# Minibinder design against an archaeal inosine/xanthosine triphosphatase

The target is an archaeal inosine/xanthosine triphosphatase.

Target sequence: MILNIGSKNIVKIEALKETINDYKFLSDAKIITKDINSDVSEQPMTIDETVDGAINRAKASYGDCDYSIGIESGFMKVKNAKTGYMEVTVCAIHDGTDTSLGFSSCFECPPKVMKNILDKDQDLTQACNSVGLTADPKLGQAQGMIGILTKGRVKRKDYTKQAITMALIQLDNRELYN

Starting minibinder: SFYDFFLAIEDEEARSFFADVAIDIAAENGADADSDDADFFSDDEDNEEIEDEIYEEYEEWLASR

In silico complex, binder last:
Amino acid sequence: MILNIGSKNIVKIEALKETINDYKFLSDAKIITKDINSDVSEQPMTIDETVDGAINRAKASYGDCDYSIGIESGFMKVKNAKTGYMEVTVCAIHDGTDTSLGFSSCFECPPKVMKNILDKDQDLTQACNSVGLTADPKLGQAQGMIGILTKGRVKRKDYTKQAITMALIQLDNRELYN
Amino acid sequence: SFYDFFLAIEDEEARSFFADVAIDIAAENGADADSDDADFFSDDEDNEEIEDEIYEEYEEWLASR
């Protein structure tokens, strides 16, 4: 079993490695990382753009593998959210013909962070740094804004694994989705 | 390669420690850890020094377990 992942981001790669250990048909799979540009916005601002980014990464990394995986983080418009947006991570799994999708849990960013993204064309990391929401590297607990905001209860890896697990539902239940 | 070493770590605690150290050290050196397109560990000379720092911290942790 060979899995290509369309990312060099170690958080996404670790999330994939840990998630597949729960699946007998994937647990011995070899993961091959691919350096793929999504060719969508560096900071997706709609659910369609975020989904497109994940799909593009999965399709661009497909070849000489059983499955390819694309993972994209971005925003979706949510009318009643305080900023009008929530952050979400999308996983796309491609088998050469069909693409299966899964979403992570999602959350609202602090309004000052969202203002920097919307008004200053900053990505999430830049926006967090601009308002002093950066993890102390020596504490080793807060990878990304979610780790800081949850005080270490949830890391980016944790919700990334959720997106992968949700995308695997169809592969683990192929008879139900034909 | 760096990713081949990382993925070859079979112990989940050890692999998680390696990843956490890699993210922290890369961020100290100005890498955008949240970027989907970030290649923290390319073959250029500056990244090689970052990678060596990660390996050293990982090996020290292994020796002290």

All structures and changes in binding here come from computation, not experiment.

## Where helices 1 and 2 meet the target

Trial 1, Y3E/A38Y, is predicted to bind worse than the starting design, which serves as the template. In binder helix 1, Tyr3 lies against target Lys8 and Ile13 and hydrogen-bonds to the Lys8 backbone. Glutamate instead pairs with the Lys8 charge and bonds to target Thr33, while binder Leu7 loses its packing. Loop residue 38 stays marginal, so lost hydrophobic contact is the likelier cause.

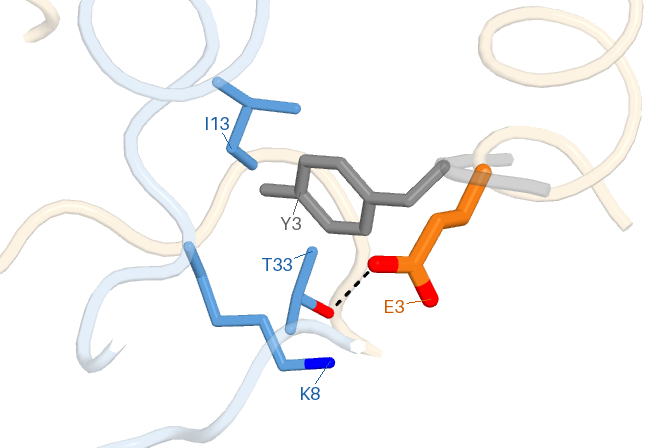
Y3E, with the old side chain in gray, the new one in orange and target Lys8, Ile13 and Thr33 in blue. The close-ups each come from a single predicted structure, whose polar contacts are dashed; the discussion ignores those that don't recur across predictions.

Trial 2 puts E12P/D20S in helix 2 and is predicted to bind about as well as the template, which stays. Binder Glu12 gives up its contact with target Glu18, and Asp20 exchanges a salt bridge to target Lys155 for a serine that grazes Ala142. Neither lost interaction appears essential.

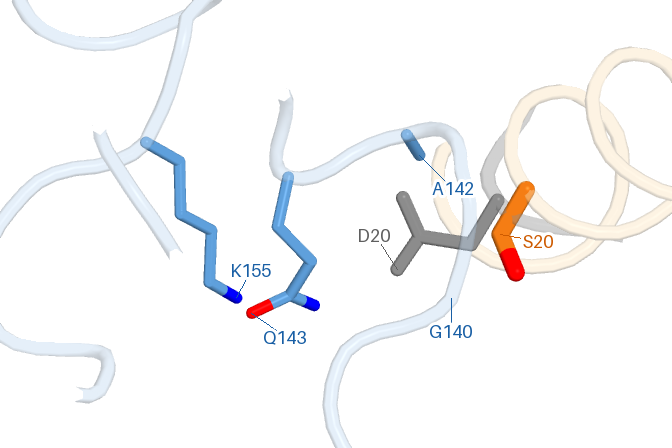
D20S beside target Gly140, Ala142, Gln143 and Lys155.

With E28M/A33Y, trial 3 is predicted to bind far worse. Met28 gives helix 2 a new contact with target Pro137. In the following binder loop, Tyr33 keeps alanine's backbone hydrogen bond to target Arg156 but loses the one to Asn9. The binder also shifts, perhaps to accommodate the ring, though either replacement could be responsible.

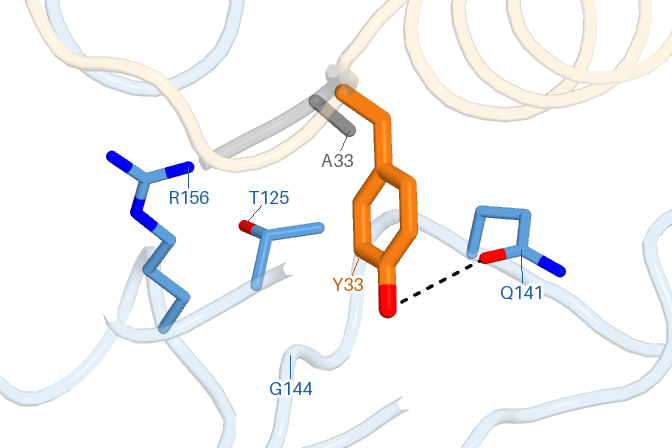
A33Y among target Thr125, Gln141, Gly144 and Arg156.

F2Q/R15H, in trial 4, is predicted to bind much worse. Binder Phe2 only brushes target Ile10, and glutamine finds no lasting partner. In helix 2, Arg15 rests on target Lys17, whereas histidine also reaches Glu14 and hydrogen-bonds to Glu18. These added contacts do not explain the decline.

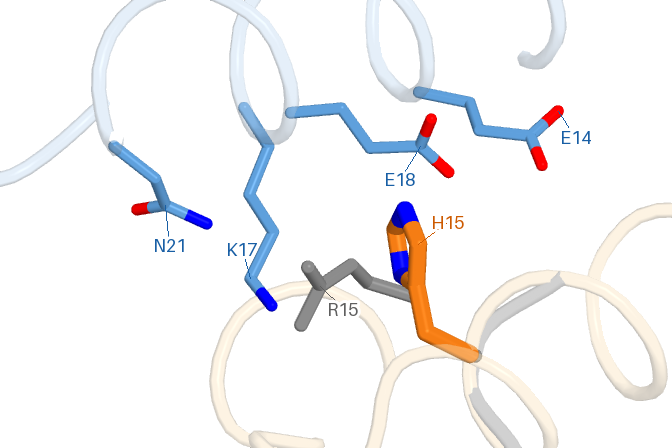
R15H with target Glu14, Lys17, Glu18 and Asn21.

## The acidic loop and the helices before it

Trial 5, F6L/A33P, is predicted to bind better and becomes the template. In helix 1, Phe6 covers target Ile10, Ile13 and Glu14, while the smaller leucine just reaches the isoleucines. Binder Pro33 keeps the backbone bond to target Arg156, drops the one to Asn9 and settles against Gln141. Binder Phe41 also meets target Ile10 as binder Ala19 withdraws. Proline may help by restricting the loop backbone, but its effect cannot be separated from the leucine's.

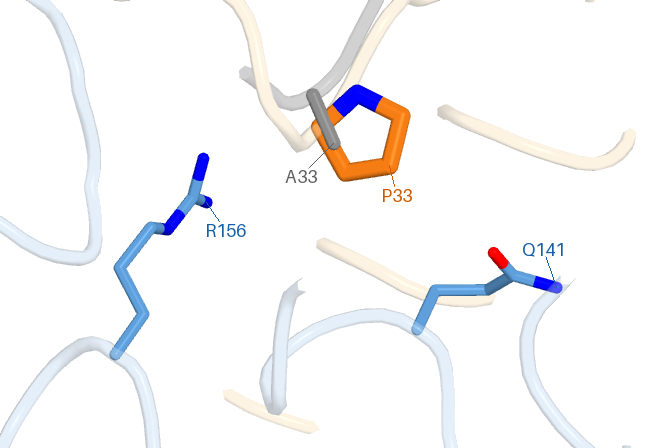
A33P next to target Gln141 and Arg156.

Trial 6 places D32P/D34V in the loop and is predicted to bind far worse than this new template. Proline removes binder Asp32's hydrogen bond to target Thr125. Val34 bonds to target Thr125 and Arg156 through its backbone, but cannot reproduce Asp34's salt bridge to that arginine. Binder Asp36 picks up a bridge to Arg156, which apparently does not make up for the changes.

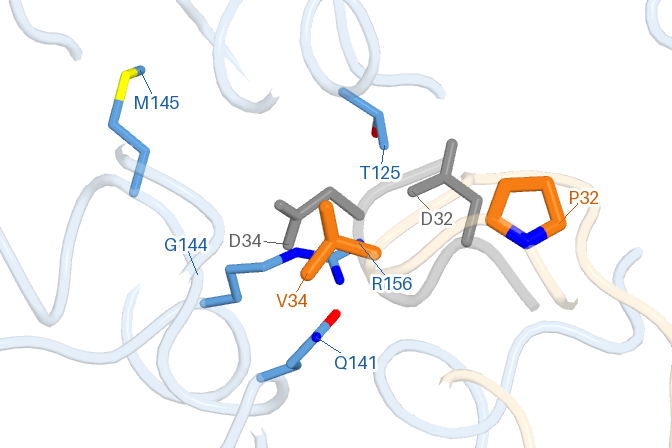
D32P/D34V near target Thr125, Gln141 and Arg156.

For trial 7, A27L/D36E, the design is predicted to bind much worse. In the template, Ala27 of helix 2 touches target Gln141, and loop residue Asp36 forms a salt bridge with target Lys12. Both replacements add bulk, which may crowd these sites. The variant cannot be placed reliably on the target, so its contacts are unknown.

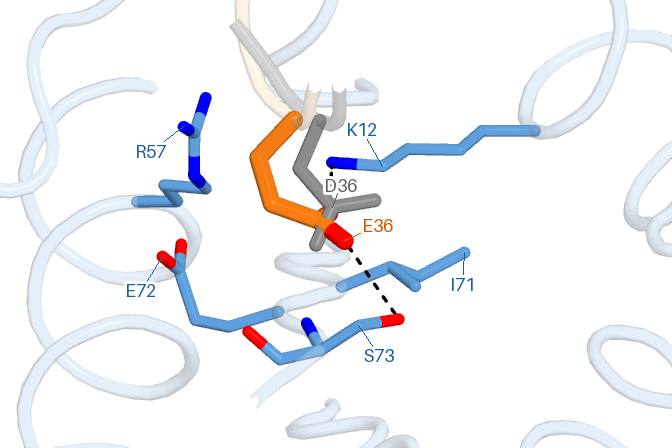
D36E with target Lys12, Arg57, Glu72 and Ser73.

Y3W/S16H, in trial 8, is predicted to bind far worse. Tryptophan remains against target Lys8 and Ile13 and adds Ile10, but lacks tyrosine's contact with Thr33 and its bond to the Lys8 backbone. In helix 2, His16 preserves serine's hydrogen bond to target Lys157 and adds a backbone bond to Glu14. Losing the tyrosine hydroxyl is a plausible cost, although histidine's bulk may also matter.

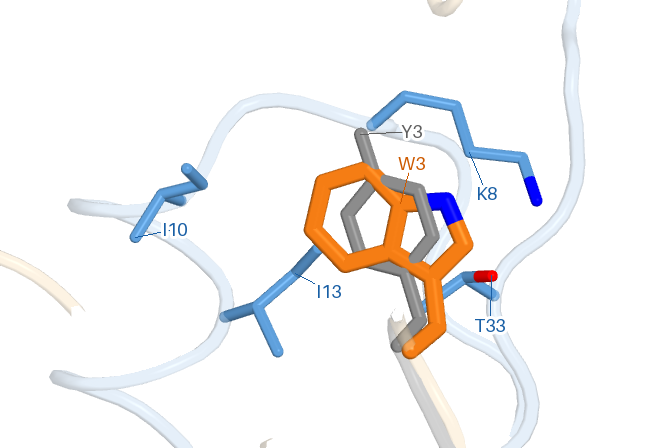
Y3W beside target Lys8, Ile10, Ile13 and Thr33.

Trial 9 makes A27Q/P33S and is predicted to bind much worse. Binder Ala27 and Pro33 both lean on target Gln141, and neither polar replacement does. Ser33 regains the backbone bond to target Asn9, which suggests that this bond counts for less than compact nonpolar packing or a stiff loop.

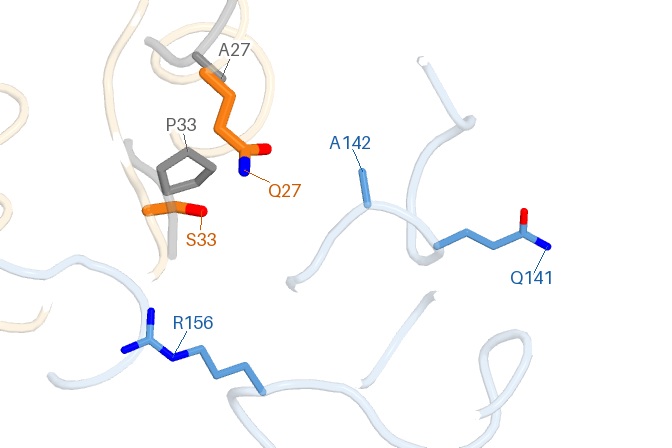
A27Q/P33S with target Gln141, Ala142 and Arg156.

With F2V/D32L, trial 10 is predicted to bind far worse. Valine loses the contact that binder Phe2 now makes with target Ile10. Leu32 abandons aspartate's hydrogen bond to target Thr125 and lies against Gln141 as the binder moves. As in trial 6, escaping the nearby negative charge of target Asp123 brings no net benefit, though neither trial isolates position 32.

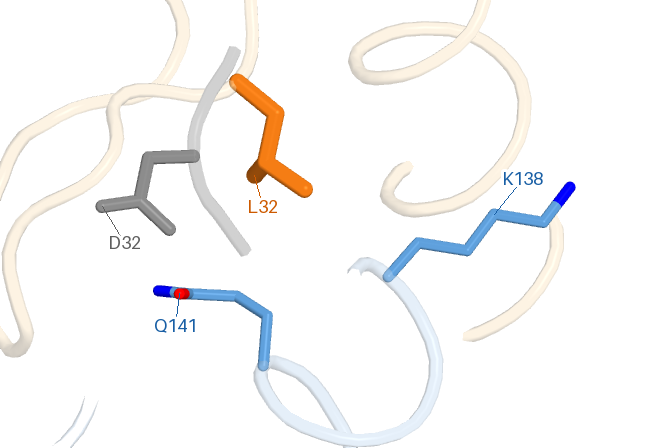
D32L near target Lys138 and Gln141, with the old binder laid onto the new pose.

Trial 11, L6A/D36E, is predicted to bind much worse. Alanine further thins helix 1's light contact, retaining only a graze of target Ile10. Binder Glu36 keeps the salt bridge to target Lys12 and adds contacts with Ser7 and Arg57, so the contacts offer no clear explanation. Taken with trial 7, the result hints that side-chain length matters at position 36.

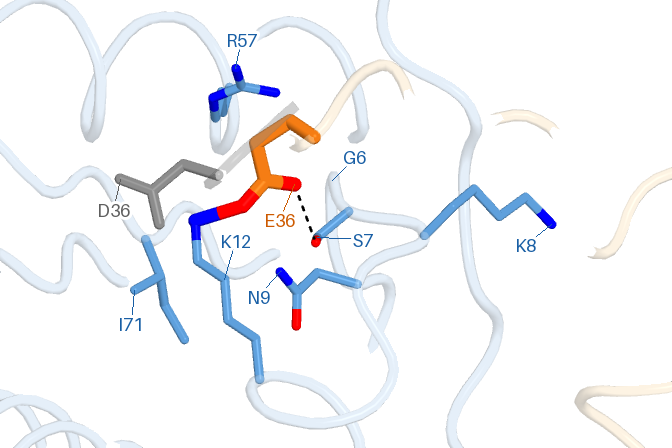
D36E among target Ser7, Lys12 and Arg57.

L7F/D36N, in trial 12, is predicted to bind far worse. In helix 1, Phe7 keeps leucine's contacts with target Ile13 and Ile31 but loses Lys17. Binder Asn36 hydrogen-bonds to target Lys12, Glu72 and the Ser73 backbone, yet a neutral amide cannot form aspartate's salt bridge. The site may need a negative charge despite the nearby Glu72, or the larger ring may fit poorly.

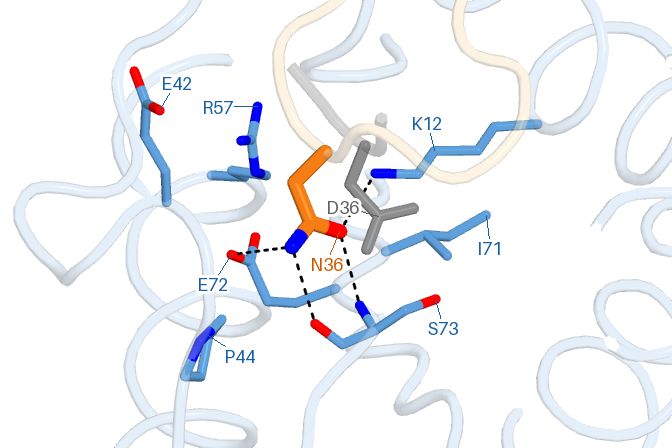
D36N with target Lys12, Arg57, Glu72 and Ser73.

## The target surfaces around Ile13 and Gln141

Trial 13 introduces L7A/D39V and is predicted to bind much worse. In the template, Leu7 sits against target Ile13, Lys17 and Ile31, and loop residue Asp39 touches target Lys8. No dependable arrangement emerges for the variant, so it is only an inference that alanine leaves the hydrophobic patch underfilled.

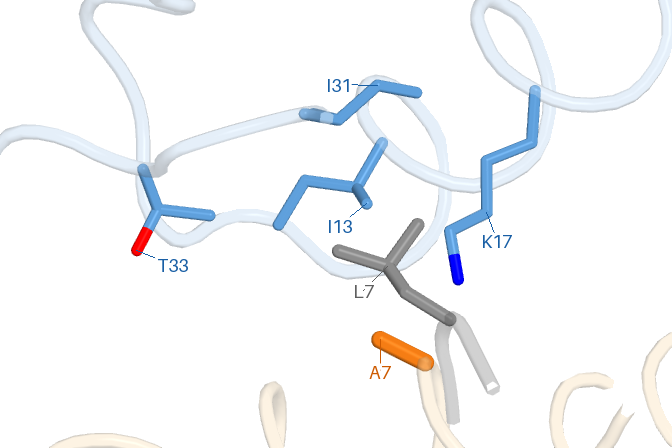
L7A beside target Ile13, Lys17, Ile31 and Thr33.

In trial 14, Y3E/D34Q is predicted to bind far worse. Binder Glu3 still touches target Ile13 and Thr33 but loses tyrosine's hold on Lys8. In the loop, Gln34 rests on target Thr125 and offers Arg156 a backbone hydrogen bond in place of a salt bridge. These losses echo trials 1 and 6, and either could contribute.

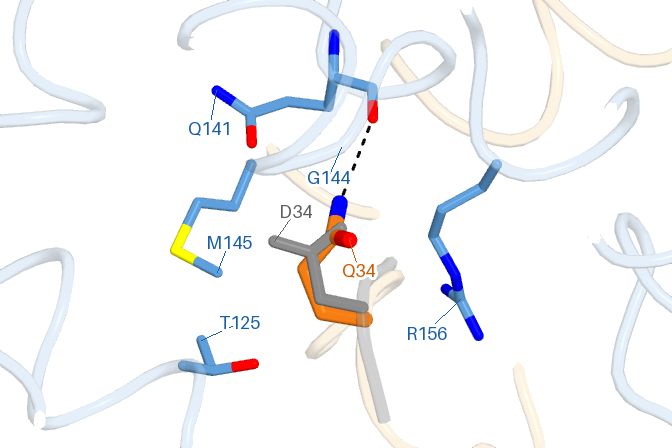
D34Q near target Thr125, Gln141 and Arg156.

Trial 15, A27V/E51Q, is predicted to bind better, and both replacements enter the template. Binder Val27 keeps the contact with target Gln141, possibly filling the space better than alanine without the reach of leucine or glutamine. Position 51 in helix 3 has no persistent target contact before or after, although glutamine reduces the binder's negative charge. Binder Ala38 also meets target Lys8, and binder Asp39 no longer sits by the like-charged target Asp35. Neither replacement can be credited alone.

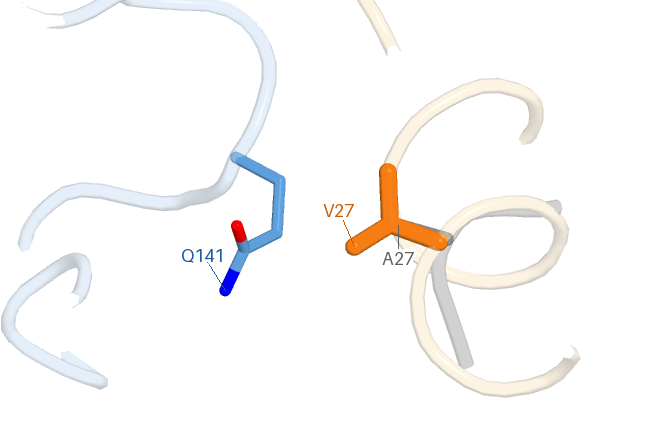
A27V next to target Gln141.

With A19V/V21A in helix 2, trial 16 is predicted to bind better and is carried forward. Binder Ala19 hardly reaches target Ile10 and Glu14, whereas valine presses against both. Position 21 makes no stable target contact in either form. Salt bridges also appear from binder Glu10 to target Lys17 and from binder Arg15 to target Glu18. Moving nonpolar bulk onto the contacting face plausibly seats the helix better, though the replacements are tested only together.

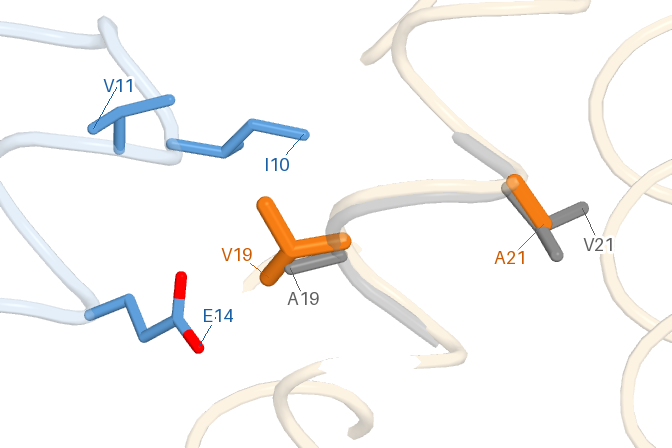
A19V/V21A with target Ile10, Val11 and Glu14.

## The whole interface

The best design carries F6L/A19V/V21A/A27V/A33P/E51Q. It is predicted to bind far better than the starting design, with a confidently modelled interface.

Final sequence: SFYDFLLAIEDEEARSFFVDAAIDIAVENGADPDSDDADFFSDDEDNEEIQDEIYEEYEEWLASR

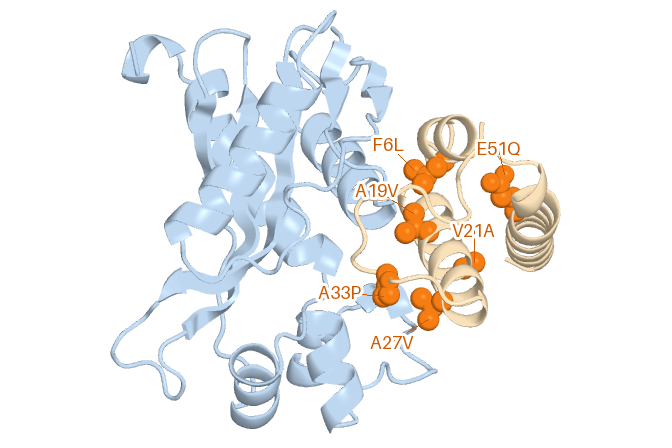
The final complex, with the target in pale blue, the binder in pale orange and side chains that differ from the start as orange spheres.

The predictions favor a binder that covers the hydrophobic surface around target Ile10 and Ile13 and presents an acidic loop to the basic residues nearby. Since every trial pairs two replacements, preferences at single positions remain inferences.

On the binder's helices, the favored residues are Tyr3, for its ring and its hydrogen bond to the target Lys8 backbone, and Leu7 against target Ile13 and Ile31. Compact nonpolar side chains appear to suit position 19, facing target Ile10, and position 27, facing target Gln141, with binder Ile23 touching both sites. Binder Glu10 and Arg15 add complementary charges alongside.

In the binder's loop, the predictions favor proline at 33 and aspartate at 32, 34 and 36. Asp34 pairs with target Arg156, and Asp36 with target Lys12 and Arg57. They argue against neutralizing these aspartates, lengthening Asp36, exchanging Tyr3 or Leu7, or placing a long side chain at 27 or a bulky ring at 33, even where the replacement makes new contacts.